# Exploring a nanobody interface on a TrkA C-terminal domain

Our target was a TrkA C-terminal domain-containing protein from Cyanobacteriota, or possibly one domain of it.

Target sequence: MLENHKLVDPSLVSVLILPNSSYCGISLNDIKIPEKCTLMGLLREGQIIPVKDNPTIYPEDYILAIAIHPMMVPALKVTLKKTRPCYYSLNDCLLEA

The site was a largely hydrophobic face of strands and their neighboring loops, and against it sat a nanobody of 121 residues.

Starting nanobody: QVQLQESGGGLEQPGGSLRLSCATSGVSFILVIIGWYRQAPGKQRELVATFVNEEKKYYADFVEGRFTISRDNAKNTVYLQMNGLRPEDTAVYYCHAQELDTSTLRPSNYWGQGTQVTVSS

Predicted starting complex, target first:
Amino acid sequence: MLENHKLVDPSLVSVLILPNSSYCGISLNDIKIPEKCTLMGLLREGQIIPVKDNPTIYPEDYILAIAIHPMMVPALKVTLKKTRPCYYSLNDCLLEA
Amino acid sequence: QVQLQESGGGLEQPGGSLRLSCATSGVSFILVIIGWYRQAPGKQRELVATFVNEEKKYYADFVEGRFTISRDNAKNTVYLQMNGLRPEDTAVYYCHAQELDTSTLRPSNYWGQGTQVTVSS
């Protein structure tokens, strides 16, 4: 199915950053993403901030990235939606779910 | 309106060279995936080379260092320099762009009409 032959292999992905994101407060170029994926930049208040500017990630940003192969799109999205691990520790959870 | 127009295809001998051009209009080169695909008769369309952001390029493994993608932003043109041509490079070469619509967050795909490259002795 992901081998549909007429579609572009590189796929553009956008992910909204929520306050509980593992990436809040991190510089864009410091995040790690799956092999064969690359970062393009951030979308912030309707403006594109390219990856070369190395912006700090904040809530309400969209991280913009590319999966070279369409089959990597789900893994890329899961990676970019990673949240801080606090759901099962009473002493470590500072967030409402 | 995005428009892509290829040129530079033709007939060449093995070991020869061609330079393909893709003239673009309506494309923002900041947030676009833009590059080249090819399709030989009876085969699936396949990526050849593409820009995946302003600086980063991706080449298919079969390129083996023979092709170079480049662009001239002042001319809104993307190029594919093809060296060391082989008969298996015979195909229609397509310019392709994928651009994010920042209002809908959906990518849109655009294709040129294609340019024929034929490599035969």

I'll number residues sequentially along each chain, without an antibody numbering scheme. All the structures were computed rather than measured, so please hear every effect on binding as a prediction.

At the start, the binder's CDR1 laid Leu31 against the target's Met40, Ile48 and Leu64, and Ile33 against Pro10, Leu12 and Ile66. Its CDR2 reached the target's Thr38 and Ile68, while CDR3 covered a stretch including Leu12, Leu43 and Tyr62. A script chose the swaps, building each mutant on the running best, which was initially this design.

## The CDR1 and CDR3 contacts

Against the running best, I33F likely lost on binding. The binder's Ile33 had touched the target's Pro10, Leu12 and Ile66, and phenylalanine kept only Pro10 and Ile66. Nearby, the binder's Leu31 lost all three partners, while its Ile30 and Val32 picked up Ile48 and Met40. I infer that the larger ring rearranged CDR1 in a way that did not pay in this setting.

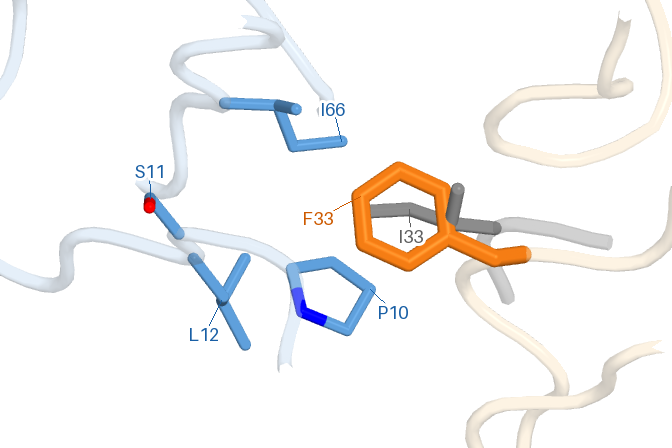
The I33F swap beside Pro10, Ser11, Leu12 and Ile66, with the old side chain gray, the new one orange and target residues blue. Only one of the repeated predictions is pictured each time, with dashes for its possible hydrogen bonds; the text follows the consensus of the predictions, so the two can differ.

When L105I was modeled, the complex with the target was essentially unaffected. In CDR3, Leu105 had rested against the target's Tyr62. Isoleucine kept that contact and added Leu43, and the binder's Lys56 gained a hydrogen bond to the target's Thr38. Those additions brought no clear predicted advantage, so leucine stayed.

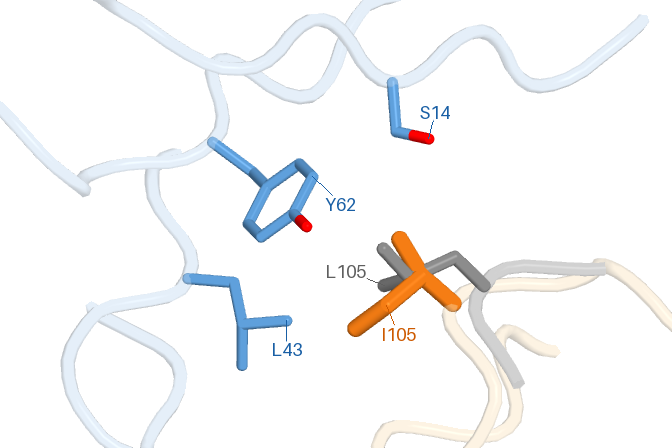
The L105I swap with the target's Ser14, Leu43 and Tyr62.

## CDR2 and the surface around Ile68

Y58N yielded a binder predicted to grip the target less firmly than the running best. The ring of the binder's Tyr58 had leaned on the target's Ile68, which the short, polar asparagine only grazed. The binder's Leu31 also let go of Met40 and Leu64, and its framework residue Leu47 left Pro10. The ring may have been helping to seat this version of the nanobody.

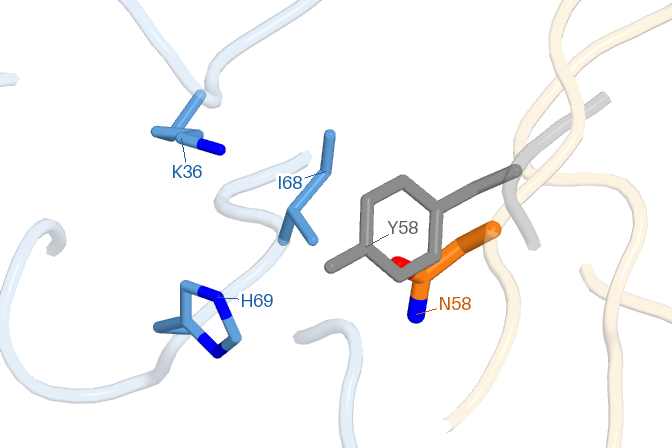
The Y58N swap with the target's Lys36, Ile68 and His69.

If I had to sum up the prediction for Y58A with L100A, it'd be much worse. The binder's Tyr58 had covered the target's Ile68, and its Leu100, in CDR3, had covered Leu64. With both cut back to methyl groups, modeling could not place the nanobody reliably, so I have no new contacts to describe. Losing two hydrophobic supports is a plausible cause, but I can't divide the blame.

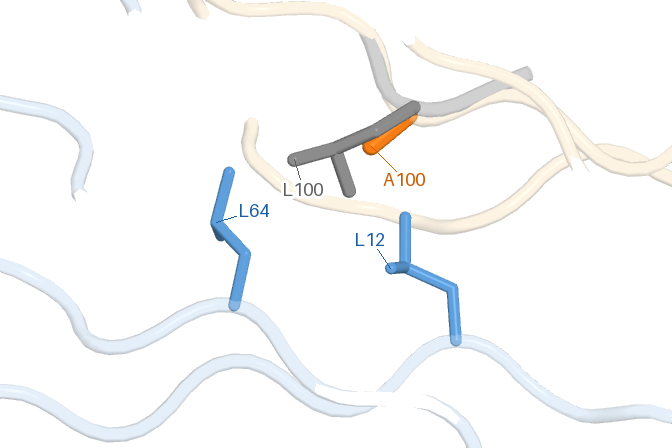
The L100A swap with the target's Leu12 and Leu64.

The way I see it, V52L was a predicted gain for binding. The binder's Val52 had touched the target's Thr38 and Ile68. Leucine, one carbon longer, kept both and also reached Pro10 and Ile66, apparently filling hydrophobic space that valine had left open. This mutant became the running best.

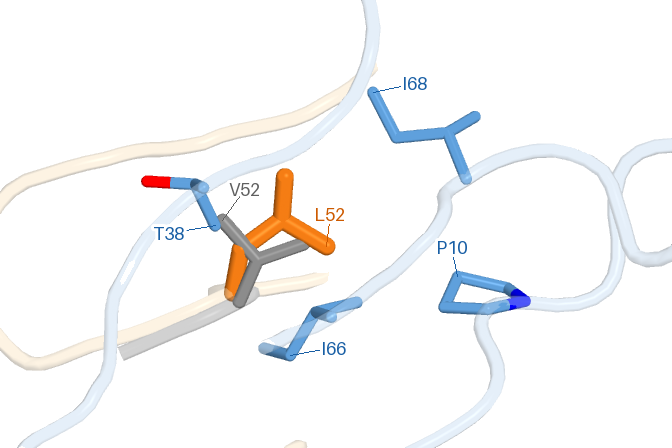
The V52L swap among the target's Pro10, Thr38, Ile66 and Ile68.

Against that new running best, Y58N likely lost on binding. The binder's Tyr58 now lay against the target's Val8 as well as Ile68, whereas asparagine merely brushed Pro10 and Ile68. The binder's Leu31 again lost Met40 and Leu64, and its Leu47 lost Val8. Leucine at position 52 was evidently not enough to make up for the missing ring.

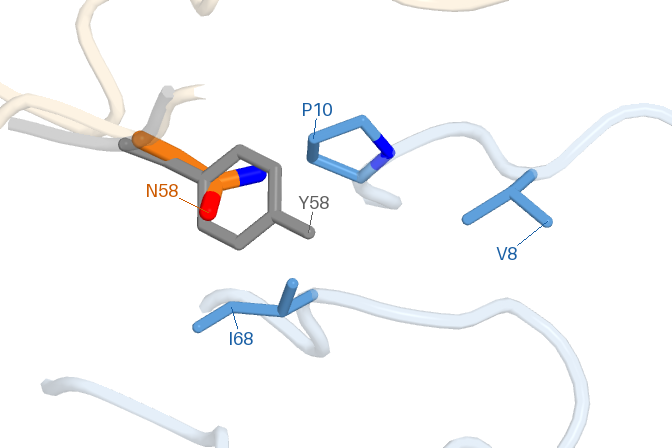
The Y58N swap with the target's Val8, Pro10 and Ile68.

## The strand face and its rim

When L31I was modeled, the stability of the complex hardly changed. The binder's Leu31 had touched the target's Met40, Ile48 and Leu64, and isoleucine, which branches closer to the backbone, held only Ile48. That suggests the other two contacts were dispensable, and it cautions us against blaming earlier losses on them alone. Leucine remained.

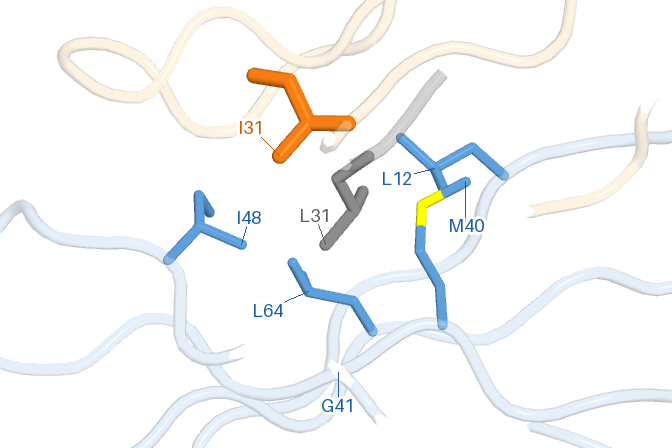
The L31I swap with the target's Leu12, Met40, Gly41, Ile48 and Leu64.

Q98W yielded a binder expected to hold the target less firmly than the running best. In CDR3, Gln98 had hydrogen bonded to the backbone of the target's Pro10 and Leu12, and also nestled against Leu12. Tryptophan kept only the Pro10 bond, while pressing on Pro10, Leu12 and Ile66.

The nanobody also shifted position. Its Leu31 left Ile48 and Leu64, and its Tyr37 traded a hydrogen bond to Asp9 for one to the backbone of Val8. Its Leu47 reached Ile68, and its Asn53 bonded to Thr38. My reading is that the bulky ring displaced a better fit, and it could not both donate and accept hydrogen bonds as the amide did.

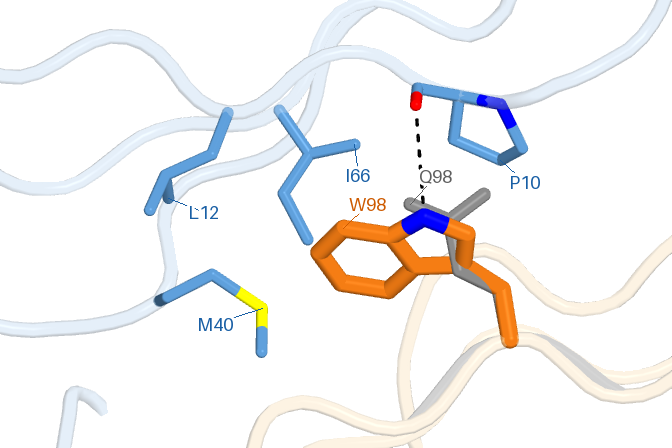
The Q98W swap near the target's Pro10, Leu12, Met40 and Ile66, with the old binder laid onto the new pose.

## Along the CDR2 loop

In a word, the prediction for E54Q was neutral. The binder's Glu54 had lain against the target's Lys52, and glutamine made only glancing contact with Pro50 and Lys52. You might expect a negative charge beside a lysine to matter, but it seemed to contribute little. Glutamate was kept.

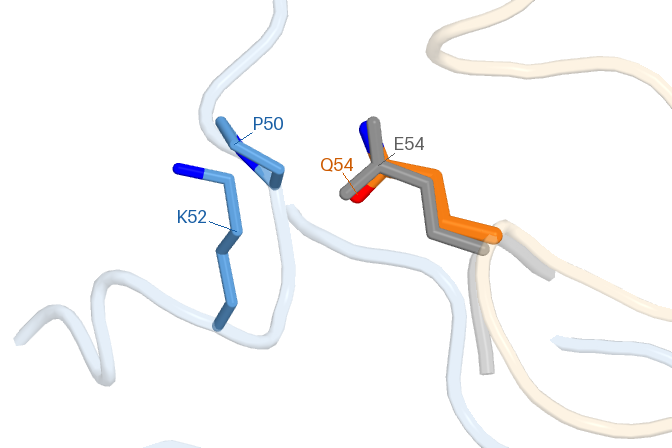
The E54Q swap with the target's Pro50 and Lys52.

As I read the models, L52M with Y58I was a loss for binding. Methionine at binder position 52 retained the target's Pro10 and Ile66 but gave up Thr38 and Ile68. Isoleucine at 58 kept tyrosine's partners, Val8 and Ile68, and added Pro10. Elsewhere, the binder's Ile33 gained Ser11 and its Leu47 lost Pro10. Both replacements were hydrophobic, so shape may have mattered, though neither was tested alone.

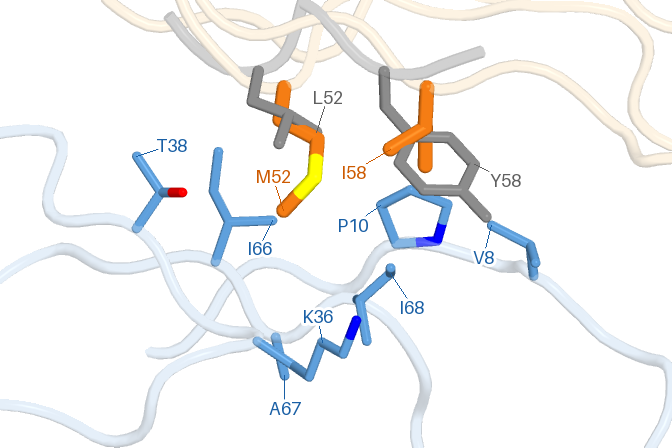
The L52M and Y58I swaps amid target residues including Val8, Pro10, Thr38, Ile66 and Ile68.

Against the running best, K56S likely tied on binding. The binder's Lys56 had only skimmed the target's Cys37 and Thr38, and serine skimmed Thr38 alone. With so little contact, neither length nor charge appeared important here, and lysine stayed.

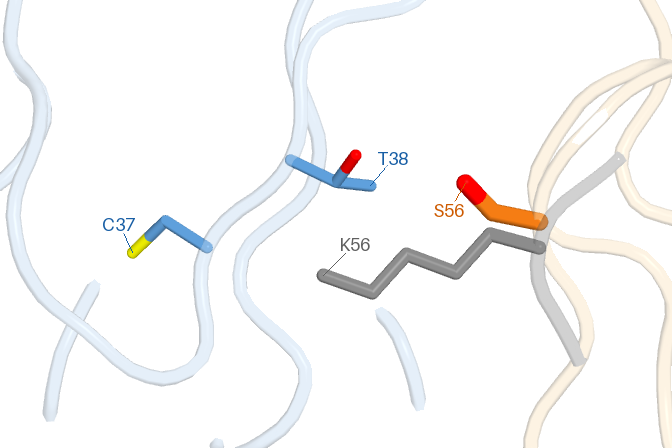
The K56S swap with the target's Cys37 and Thr38.

## Where CDR1 and CDR2 meet the target

When I33F and E55Q were modeled together, the complex was stabilized. This time the binder's Phe33 kept isoleucine's contacts with the target's Pro10, Leu12 and Ile66, and added Ser11. In CDR2, Glu55 had lacked a steady partner, whereas Gln55 settled against the target's Lys52. The binder's Leu31 again surrendered its three contacts, while its Val32 took up Leu12 and Met40.

Remember that I33F alone had been a predicted loss. This mutant also carried Leu52 and Gln55, and either might have changed the result, so I can't credit one swap. The pair entered the running best together.

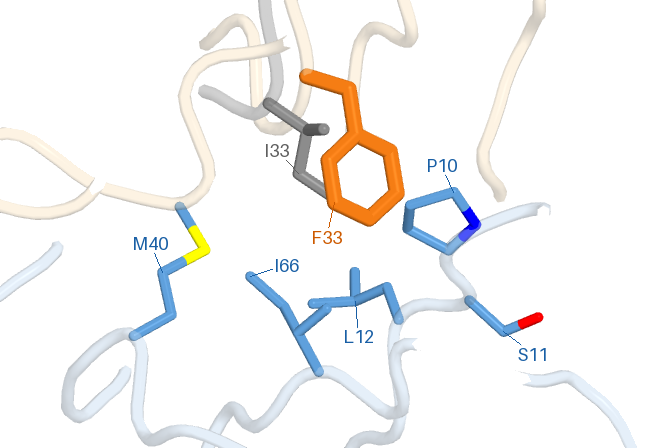
The I33F swap with the target's Pro10, Ser11, Leu12, Met40 and Ile66.

L105I yielded a binder predicted to grip the target about as firmly as the running best. The binder's Leu105 by now touched both Leu43 and Tyr62 on the target, and isoleucine did the same. This patch seemed content with either isomer, and leucine was retained.

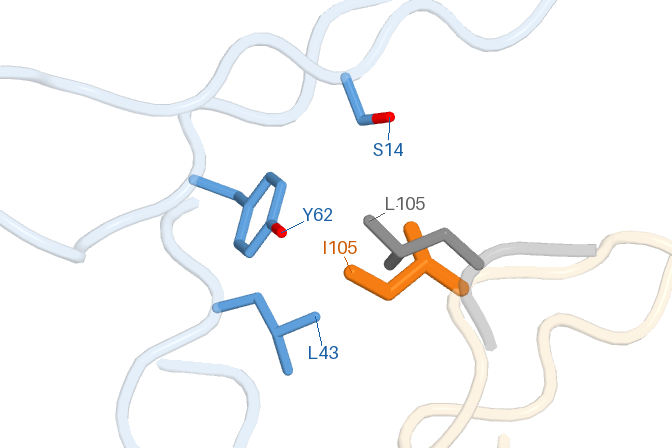
The L105I swap beside the target's Ser14, Leu43 and Tyr62.

My one word for the modeled effect of N53G would be better. The binder's Asn53 had hydrogen bonded to the backbone of the target's Leu39. Glycine gave that up and only lightly touched Met40 and Ile66. Around it, though, the binder's Ile30 gained Met40, Val32 gained Ile66 and Lys56 gained Thr38, while Leu52 lost Thr38. Removing the side chain may have let the loops settle closer, outweighing the lost bond. This became the running best.

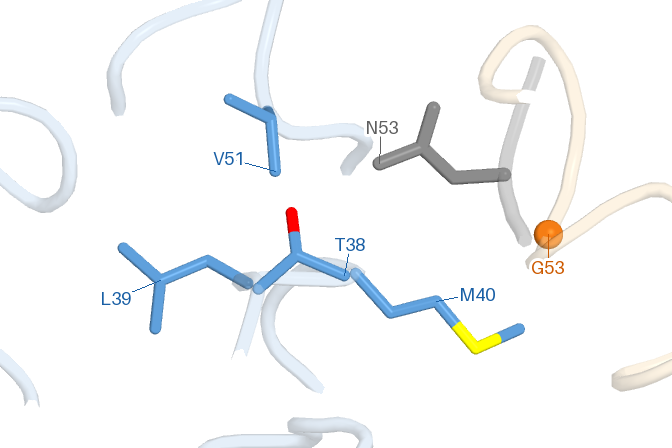
The N53G swap with the target's Thr38, Leu39, Met40 and Val51.

## The flanks of the hydrophobic patch

The way I see it, Y58N in this background was a predicted non-event for binding. As before, the binder's Tyr58 had covered the target's Val8 and Ile68, and asparagine scarcely reached Pro10 and Ile68. The binder's Tyr37 gained contact with Asp9, and its Thr102 lost Ile48. Perhaps the reworked loops depended less on the ring, but the contacts don't settle it. Tyrosine stayed.

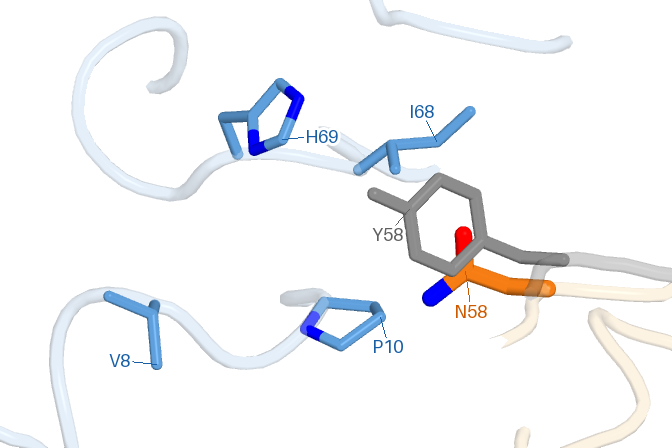
The Y58N swap near the target's Val8, Pro10, Ile68 and His69.

Against the running best, I30F with L31Y likely lost on binding. Phenylalanine at binder position 30 reached the same target residues as isoleucine, Met40 and Ile48. Leu31 had only brushed Met40, and tyrosine found no lasting partner, while the binder's Val32 lost Ile66. The rings added bulk without new partners and may have disturbed CDR1, though I can't separate their effects.

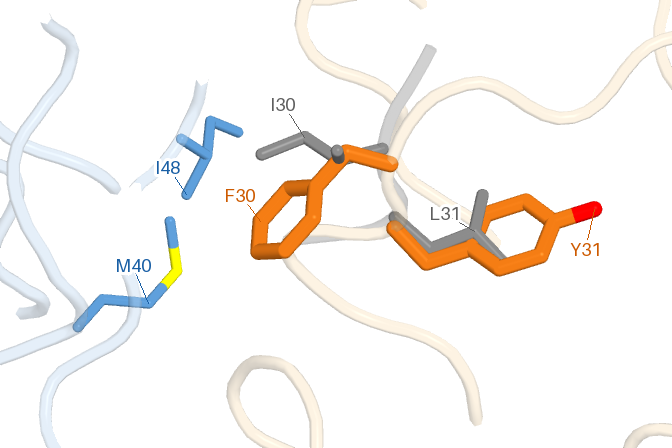
The I30F and L31Y swaps with the target's Met40 and Ile48.

## What this target wants

The best design overall carried I33F, V52L, N53G and E55Q. Its predicted binding was far better than that of the start, and its interface was modeled with confidence.

Final nanobody: QVQLQESGGGLEQPGGSLRLSCATSGVSFILVFIGWYRQAPGKQRELVATFLGEQKKYYADFVEGRFTISRDNAKNTVYLQMNGLRPEDTAVYYCHAQELDTSTLRPSNYWGQGTQVTVSS

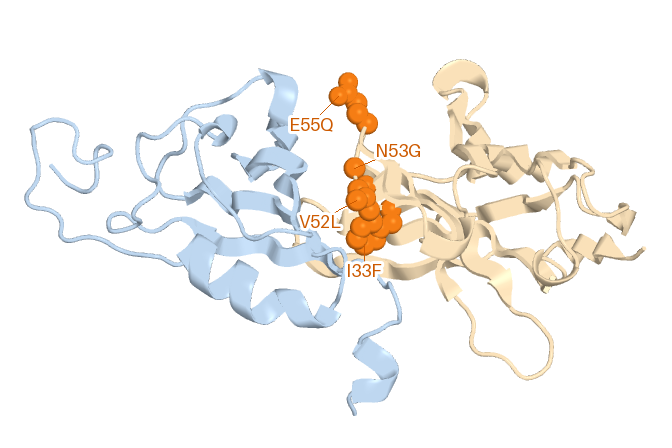
The whole final complex, with the target pale blue, the binder pale orange and side chains that differ from the start as orange spheres.

The predictions favored close-fitting hydrophobic side chains across the center. In CDR1, the binder's Ile30, Val32 and Phe33 together covered the target's Pro10, Leu12, Met40, Ile48 and Ile66, although phenylalanine was favored only alongside Leu52 and Gln55. In CDR2, they favored leucine at 52, against Pro10, Ile66 and Ile68, and a small, flexible glycine at 53. Tyrosine at 58, over Val8 and Ile68, was the safer choice, even though the best design tolerated asparagine.

In CDR3, the binder's Leu100 ended on the target's Leu12, Thr102 lay against Leu43 and Ile48 and bonded to the Gly46 backbone, and either leucine or isoleucine at 105 suited Leu43 and Tyr62. From the framework, Leu47 met Pro10 and Tyr37 hydrogen bonded to Asp9. The charges at binder positions 54 and 56 seemed optional when tested, although Lys56 ended up bonded to Thr38.

The predictions argued against tryptophan at 98, paired aromatic rings at 30 and 31, methionine at 52 with isoleucine at 58, and especially trimming 58 and 100 to alanine together. Above all, they favored judging each swap alongside its neighbors, because the same change could fare differently once the surrounding loops had changed.